Client: The target is bacterioferritin from Planctomycetota: MDKEKIIEILNKVRVEELTAIMQYLQHHYRAKGINSPGVSEIFKKISITEMKHAYIVAERITALGGMPTTKIDKINVPEKLEDMIKENYEVEKVAIEDFKKCIKEVSEDITTRRMLEDILADEEEHLDELGKLLED

The starting minibinder is: GPKEEFEKLIEKVKFVKNKEELKELVKEFKKVLDSQPYKDEEVVKEIFEFFDDIFKYHGGDEELMEQII

Computed backbone of the complex, before any changes:
């Protein structure tokens, strides 16, 4: 598989990870209301996990001879805590599908595939955790 | 401005000797995070270089990151 294609795929993943870091951090700092202490800590914890993912992806990009991006997409910072949770839930759903696609595309690069599979497991945990916040 | 302040903070990460010095450095960084830096591409770049440098030089200690952020 062409290294340049893998680097391109990984930089798309890195954009998603970097975007998630910023969005979760802003939600953490701006969370307000009676339920916000617990939910705010969840946003903080997830942003730290996303920082780890972004770094691991950057290491792999560098090992392949690429340049890790520092770009992000637009983030959304709703006023209401519930809207923050809903927004992040949808972002995690999209990320999970994007990771599944990326894993298929890099399947011949076993090291990259294993890395993305481990990250995907964390994203599925994030979705489950956010989904529980939205119950009832 | 904010870019020059970030560049100074980023360079300091390499020379941090203990968790207390790192906590003080991150406090300065948090002030910038709270100023809505996601609207300025150069500031966003410096933020992520700072996070990458922390993991590079300090081992990616998740427990430490939770104490700092």
């Amino acid at each position: 598989m062409d290294k340049e294609k893998i680097i391109e795929i990984l930089n798309k993943v890195r954009v998603e990870e970097l975007t998630a870091i910023m969005q979760y951090l802003q939600h953490h700092y701006r969370a307000k209301g009676i339920n916000s202490p617990g939910v705010s800590e969840i946003f903080k914890k997830i942003s730290i996990t996303e920082m780890k993912h972004a770094y691991i992806v950057a290491e792999r990009i560098t090992a392949l001879g690429g340049m890790p991006t520092t770009k992000i997409d637009k983030i959304n910072v709703p006023e209401k805590l519930e809207d923050m949770i809903k927004e992040n839930y949808e972002v995690e759903k999209v990320a999970i599908e994007d990771f599944k696609k990326c894993i298929k595309e890099v399947s011949e690069d076993i090291t990259t595939r294993r890395m993305l599979e481990d990250i995907l497991a964390d994203e599925e945990e994030h979705l489950d955790e956010l989904g529980k916040l939205l119950e009832d | 401005g904010p870019k020059e302040e970030f560049e100074k903070l980023i360079e300091k990460v390499k020379f941090v000797k203990n968790k207390e010095e790192l906590k003080e450095l991150v406090k300065e960084f948090k002030k910038v995070l709270d100023s809505q830096p996601y609207k300025d591409e150069e500031v966003v770049k410096e933020i992520f270089e700072f996070f990458d440098d922390i993991f590079k030089y300090h081992g990616g200690d998740e427990e430490l990151m939770e104490q700092i952020i």

Consultant: Every structure and binding effect discussed here is computed rather than measured.

Client: What does the first trial, K56F in the binder's third helix, do?

Consultant: The starting design has no reliable placement on the target, so K56 has no known partner. The swap is predicted to be neutral. The placement stays uncertain, and the starting design remains the parent, the best so far.

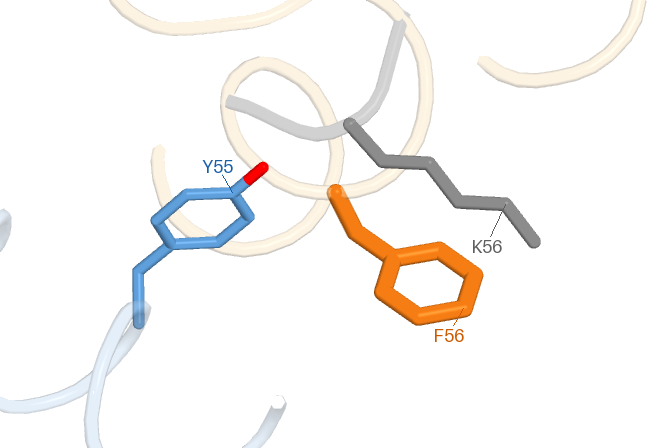
K56F beside target Y55, with the old side chain gray, the new one orange and target residues blue. The close-ups each come from a single predicted structure, whose polar contacts are dashed; the text counts only contacts that most of the models share.

Client: What about L33F+F51K, in helices 2 and 3?

Consultant: Neither old residue has assignable contacts. The pair is predicted to be deleterious and is dropped. With no dependable pose, the cause is unclear.

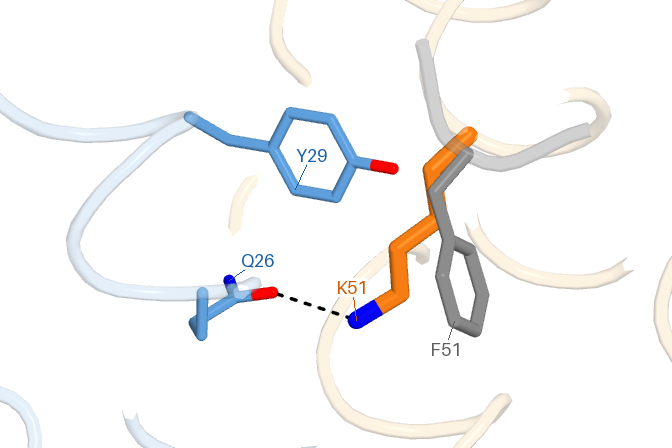
F51K near target Q26 and Y29, with the old binder laid onto the new pose.

Client: And F48D+F55M, both in helix 3?

Consultant: The partners of both phenylalanines are unknown in this parent, and the prediction is neutral. D48 forms a salt bridge with target R14 and M55 rests against target Y55, but these contacts bring no clear gain, so the parent stays.

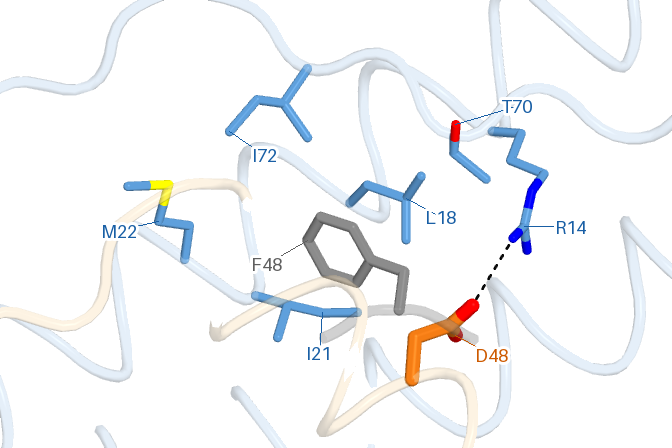
F48D with target R14, L18, I21 and M22.

Client: How does K45R+F48S+M65K fare?

Consultant: These positions, in helices 3 and 4, have no established contacts yet. The set is predicted to be deleterious and is discarded. It gives no trustworthy pose, and no single swap can be blamed.

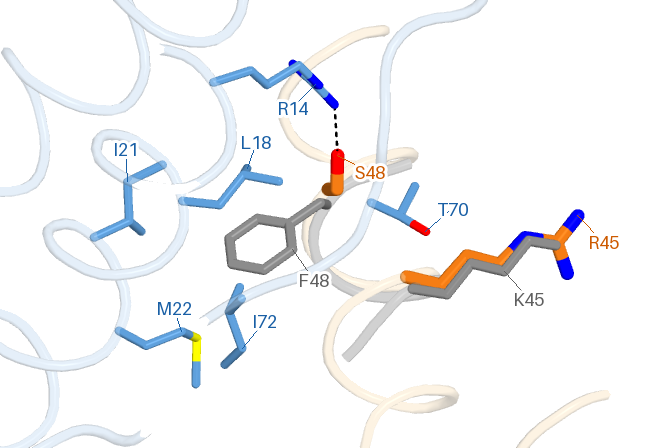
F48S and K45R with target R14, L18, M22 and I72.

Client: What if K56E reverses the charge at 56?

Consultant: The lysine still has no defined partner, and the swap is predicted to be neutral. E56 only grazes target Y55, perhaps too lightly to matter. The parent is unchanged.

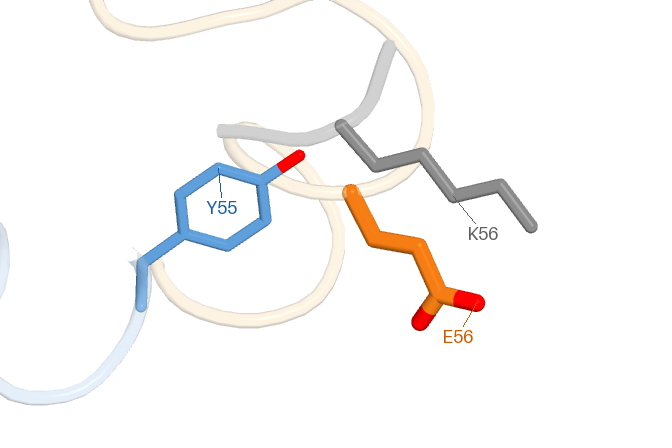
K56E beside target Y55.

Client: What comes of V44K+F51V+I69Q?

Consultant: V44 and F51 in helix 3 and I69 at the chain's end have no assignable contacts. A deleterious effect is predicted, so the parent stays. All three swaps reduce hydrophobic surface, which may matter, but there is no reliable pose to check that against.

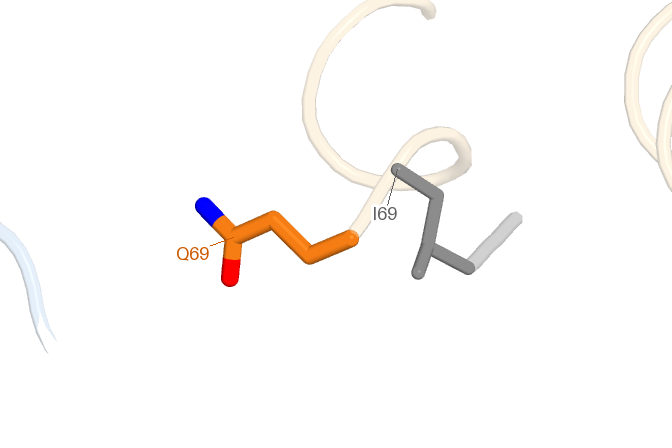
I69Q, with the old binder laid onto the new pose and no target residue close enough to draw.

Client: And E41L+K56R+I68V?

Consultant: E41 and K56 in helix 3 and I68 in helix 4 likewise lack known partners. Together the swaps are predicted to be beneficial, and this becomes the parent. L41 sits against target M22 and R56 against target Y55, while V68 makes no lasting contact. Leucine plausibly suits a nonpolar methionine better than glutamate does, though no swap is isolated.

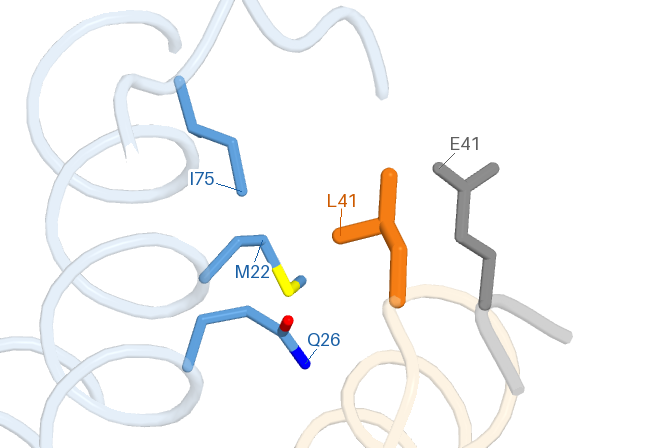
E41L with target M22, Q26 and I75, with the old binder laid onto the new pose.

Client: What does F55M do alone?

Consultant: In this parent, F55 lies against target K52 and Y55. The swap is predicted to be beneficial and is carried forward. M55 keeps only Y55, but binder F48 now reaches target A54 and binder F51 reaches target K52. Flexible methionine may let helix 3 settle more closely. Its earlier neutral showing came with F48D and a different parent.

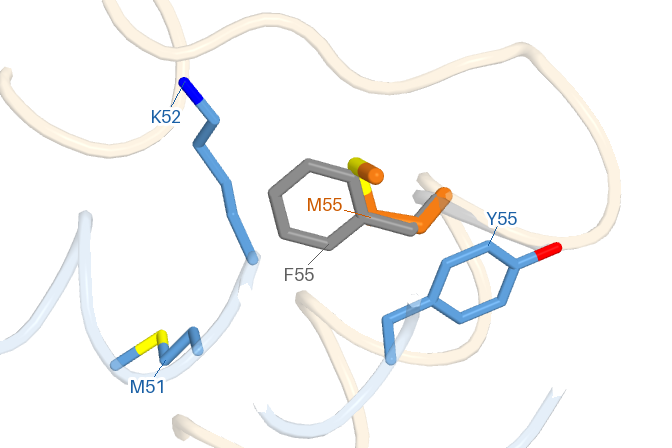
F55M with target M51, K52 and Y55.

Client: How about F51D+M65Y?

Consultant: F51 covers target I48, M51 and K52, while M65 just brushes target I48. This pair is predicted to be strongly deleterious and is dropped. The binder loses its reliable placement. Putting a carboxylate against a largely nonpolar patch is a likely cost, although the bulkier tyrosine could contribute.

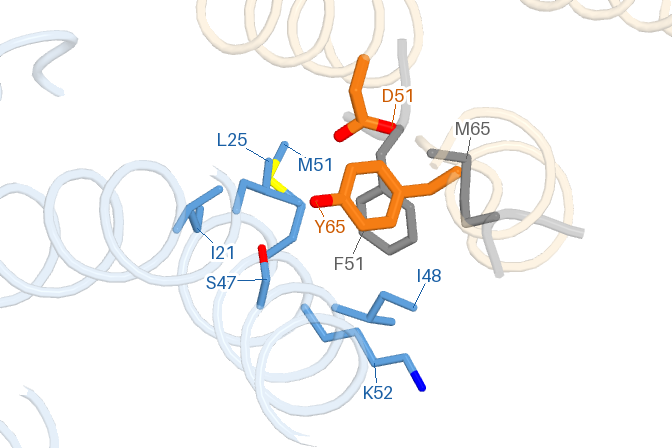
F51D and M65Y with target I48, M51 and K52.

Client: What happens with L41I+I69A?

Consultant: L41 touches target M22, and I69 nestles among target L25, H28, Y29, K44 and I48. The predicted effect is strongly deleterious, so the parent stays. I41 still meets M22, but A69 has only contact with K44 and a backbone hydrogen bond to Y29. Binder I47, F48 and F51 also lose target L25, A54 and K52, respectively. Alanine is probably too small to anchor the tail.

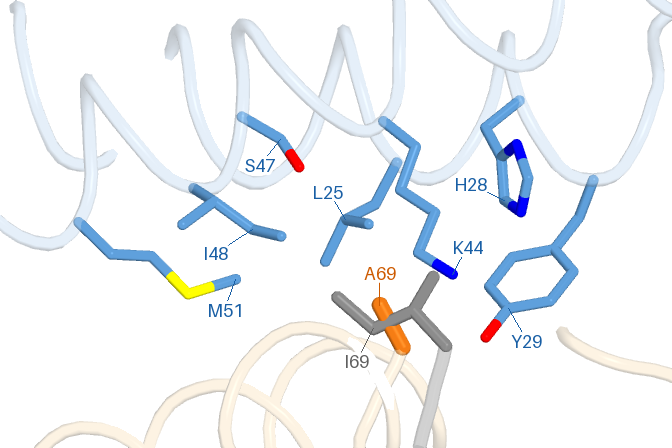
I69A with target L25, H28, Y29, K44 and I48.

Client: And L41I by itself?

Consultant: The leucine's partner is again target M22. The swap is predicted to be neutral and is not kept. Isoleucine makes the same contact, so either shape seems to serve. That points to I69A as the main cost in the previous trial.

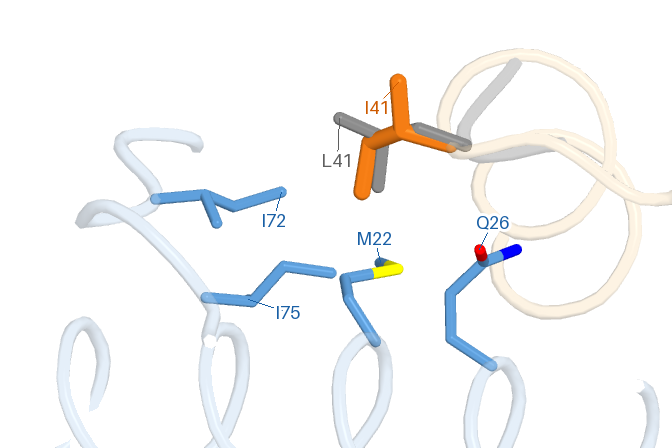
L41I with target M22, Q26, I72 and I75.

Client: What about L41A+E66D?

Consultant: L41 rests on target M22. E66, in helix 4, touches target K44 and I48 and has a backbone hydrogen bond to K44. Shortening both is predicted to be strongly deleterious, and the pair is dropped. A41 leaves M22 and only skims target Q26. D66 keeps the hydrogen bond and gains a salt bridge with K44, but loses I48 and sits near the like charge of target E41. Binder K39, I47 and F48 also lose contacts. Lost packing and repulsion could both contribute.

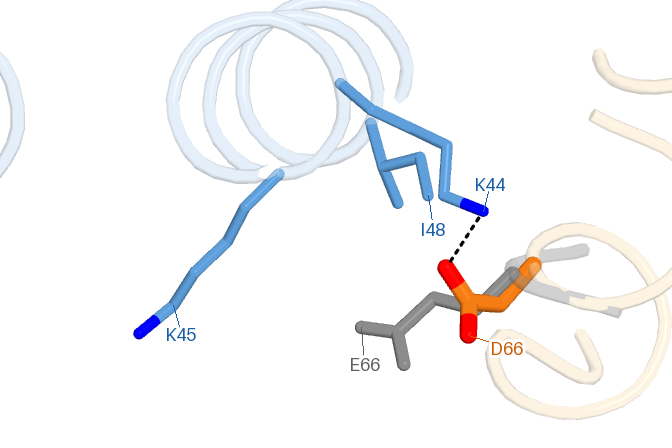
E66D with target K44, K45 and I48.

Client: How does E62Q+I69F turn out?

Consultant: E62, in helix 4, lies against target I48 and K52 and forms a salt bridge with K52. I69 occupies its niche around target L25 and Y29. The combination is predicted to be strongly deleterious and is discarded. No dependable pose remains. Glutamine gives up the charge pairing and phenylalanine may crowd the niche, but their effects cannot be separated.

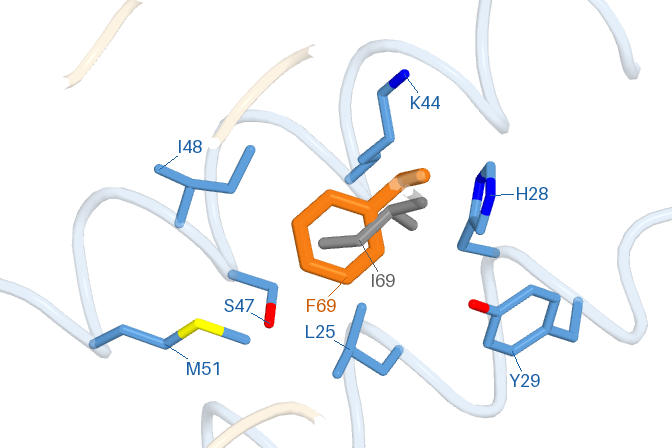
I69F with target L25, H28, Y29, K44 and I48.

Client: And F15N+V44L?

Consultant: F15, in helix 1, has no persistent target contact, while V44 touches target M22, L25 and Y29. The pair is predicted to be strongly beneficial and becomes the parent. L44 keeps those partners and adds target Q26. Binder K45 gains target I72, and I69 gains a backbone hydrogen bond to target H28, while binder F48 loses target M22 and R56 eases away from target Y55. Leucine's longer reach and greater helix preference are plausible reasons. N15 stays off the interface, but an indirect contribution is possible.

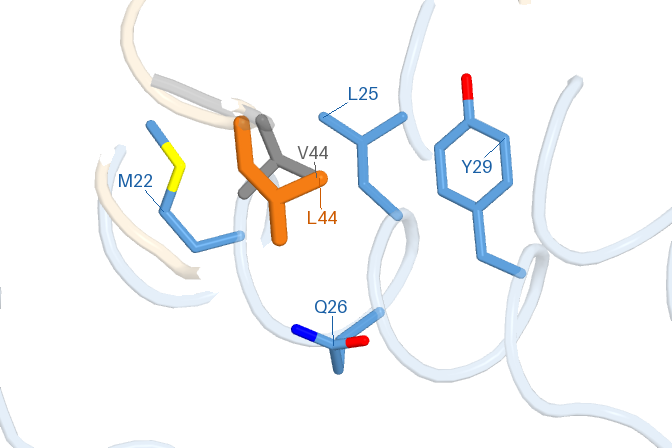
V44L with target M22, L25, Q26 and Y29.

Client: What does K45R do on its own?

Consultant: Binder K45 lies along target M22 and I72. The prediction is neutral, and the parent stays. Arginine keeps both contacts, suggesting that the long aliphatic stretch matters more than the type of charged tip.

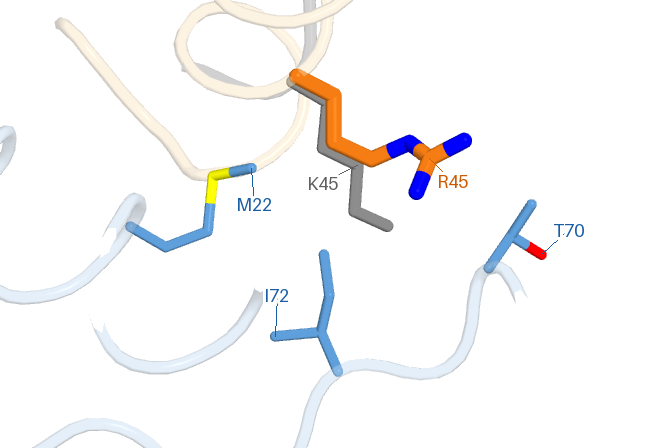
K45R with target M22, T70 and I72.

Client: And F48I?

Consultant: F48 sits among target L18, I21, M51 and A54. This single swap is predicted to be strongly deleterious and is dropped. The isoleucine touches only target I21 and M22. Binder K45, I47 and E62 also lose target I72, L25 and I48, respectively. A shorter, branched side chain apparently cannot span the pocket. F48D was neutral only in a design with no settled placement to lose.

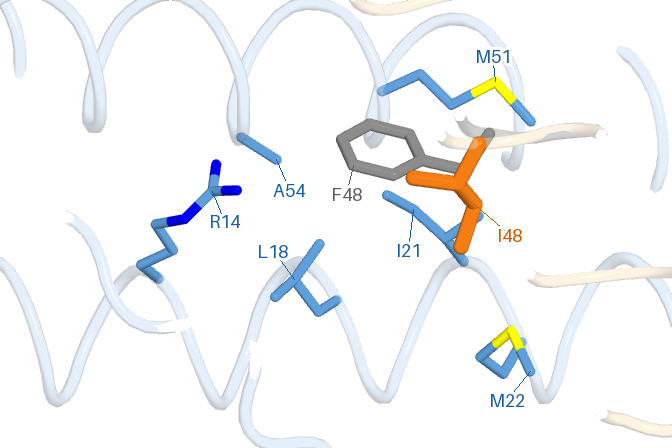
F48I with target L18, I21, M22, M51 and A54.

Client: What about L44M+R56W+E66D?

Consultant: L44 contacts target M22, L25, Q26 and Y29, and R56 hardly reaches target Y55. E66 touches target I48 and has its backbone hydrogen bond to target K44. A strongly deleterious outcome is predicted, so the parent stays. M44 loses M22, which binder F48 picks up, and W56 leans on Y55. D66 again pairs with K44 but loses I48 and approaches target E41. Binder I69 loses its backbone hydrogen bonds to target H28 and Y29. E66D is a suspect, being shared with another large setback, but it is never tested alone.

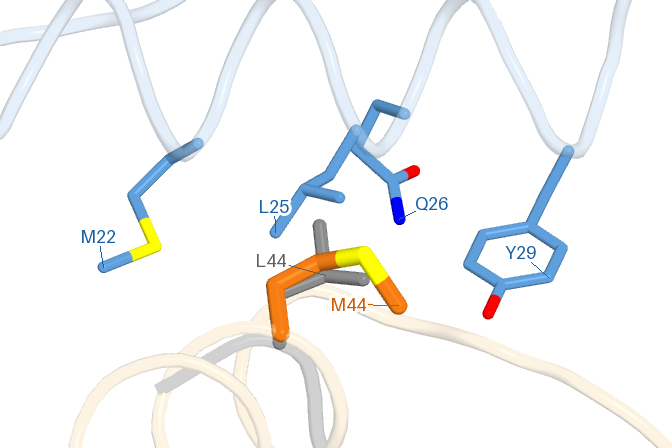
L44M with target M22, L25, Q26 and Y29.

Client: How does F48Y compare?

Consultant: F48 again starts against target L18, I21, M51 and A54. The swap is predicted to be neutral and is not kept. Tyrosine preserves those contacts and adds a hydrogen bond to target R14. The ring seems to do the work, and the new bond may only repay the cost of taking the hydroxyl out of water.

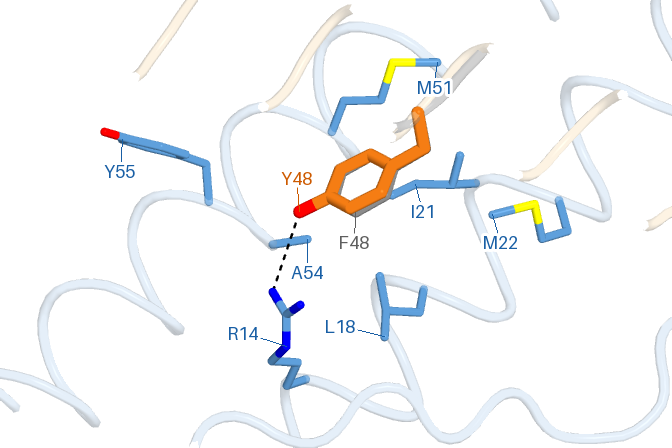
F48Y with target R14, L18, I21, M51 and A54.

Client: Which design is best overall?

Consultant: The one carrying F15N+E41L+V44L+F55M+K56R+I68V. It is predicted to bind far better than the start, with a confidently modelled interface.

Its sequence is: GPKEEFEKLIEKVKNVKNKEELKELVKEFKKVLDSQPYKDLEVLKEIFEFFDDIMRYHGGDEELMEQVI

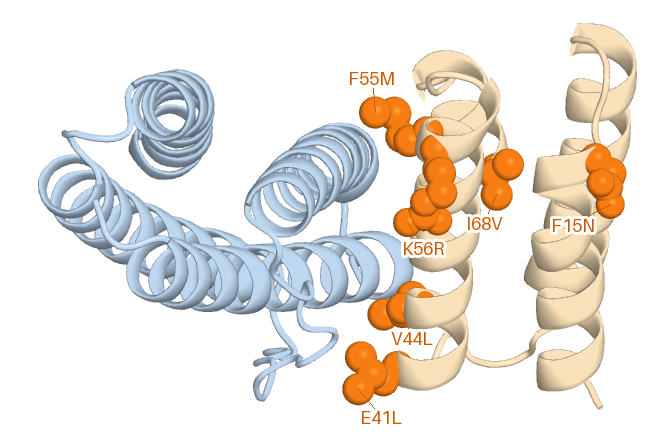
The final complex, with the target pale blue, the binder pale orange and side chains that differ from the start as orange spheres.

Client: So what does this target want from a binder?

Consultant: The predictions favor a largely nonpolar face on helix 3. Binder position 48 needs an aromatic ring, phenylalanine or tyrosine, to span target L18, I21, M51 and A54. Leucine or isoleucine at 41 covers target M22, and leucine at 44, alongside binder I47, fits against target L25 and Y29. Lysine or arginine serves at 45. Binder F51 covers target M51 and K52, and methionine is preferred to phenylalanine at 55, against target Y55.

Around that face, the favored design has K39 making a backbone hydrogen bond to target Q26, E62 pairing with target K52, and E66 lying against target I48. Binder I69 anchors the tail among target L25, H28, Y29, K44 and I48.

The predictions argue most clearly against isoleucine at 48 and alanine at 69. Alanine at 41, aspartate at 51 or 66, glutamine at 62 and phenylalanine at 69 also look risky, though each appears only in combinations. Extra salt bridges or hydrogen bonds bring no evident predicted gain here, so close nonpolar packing comes first.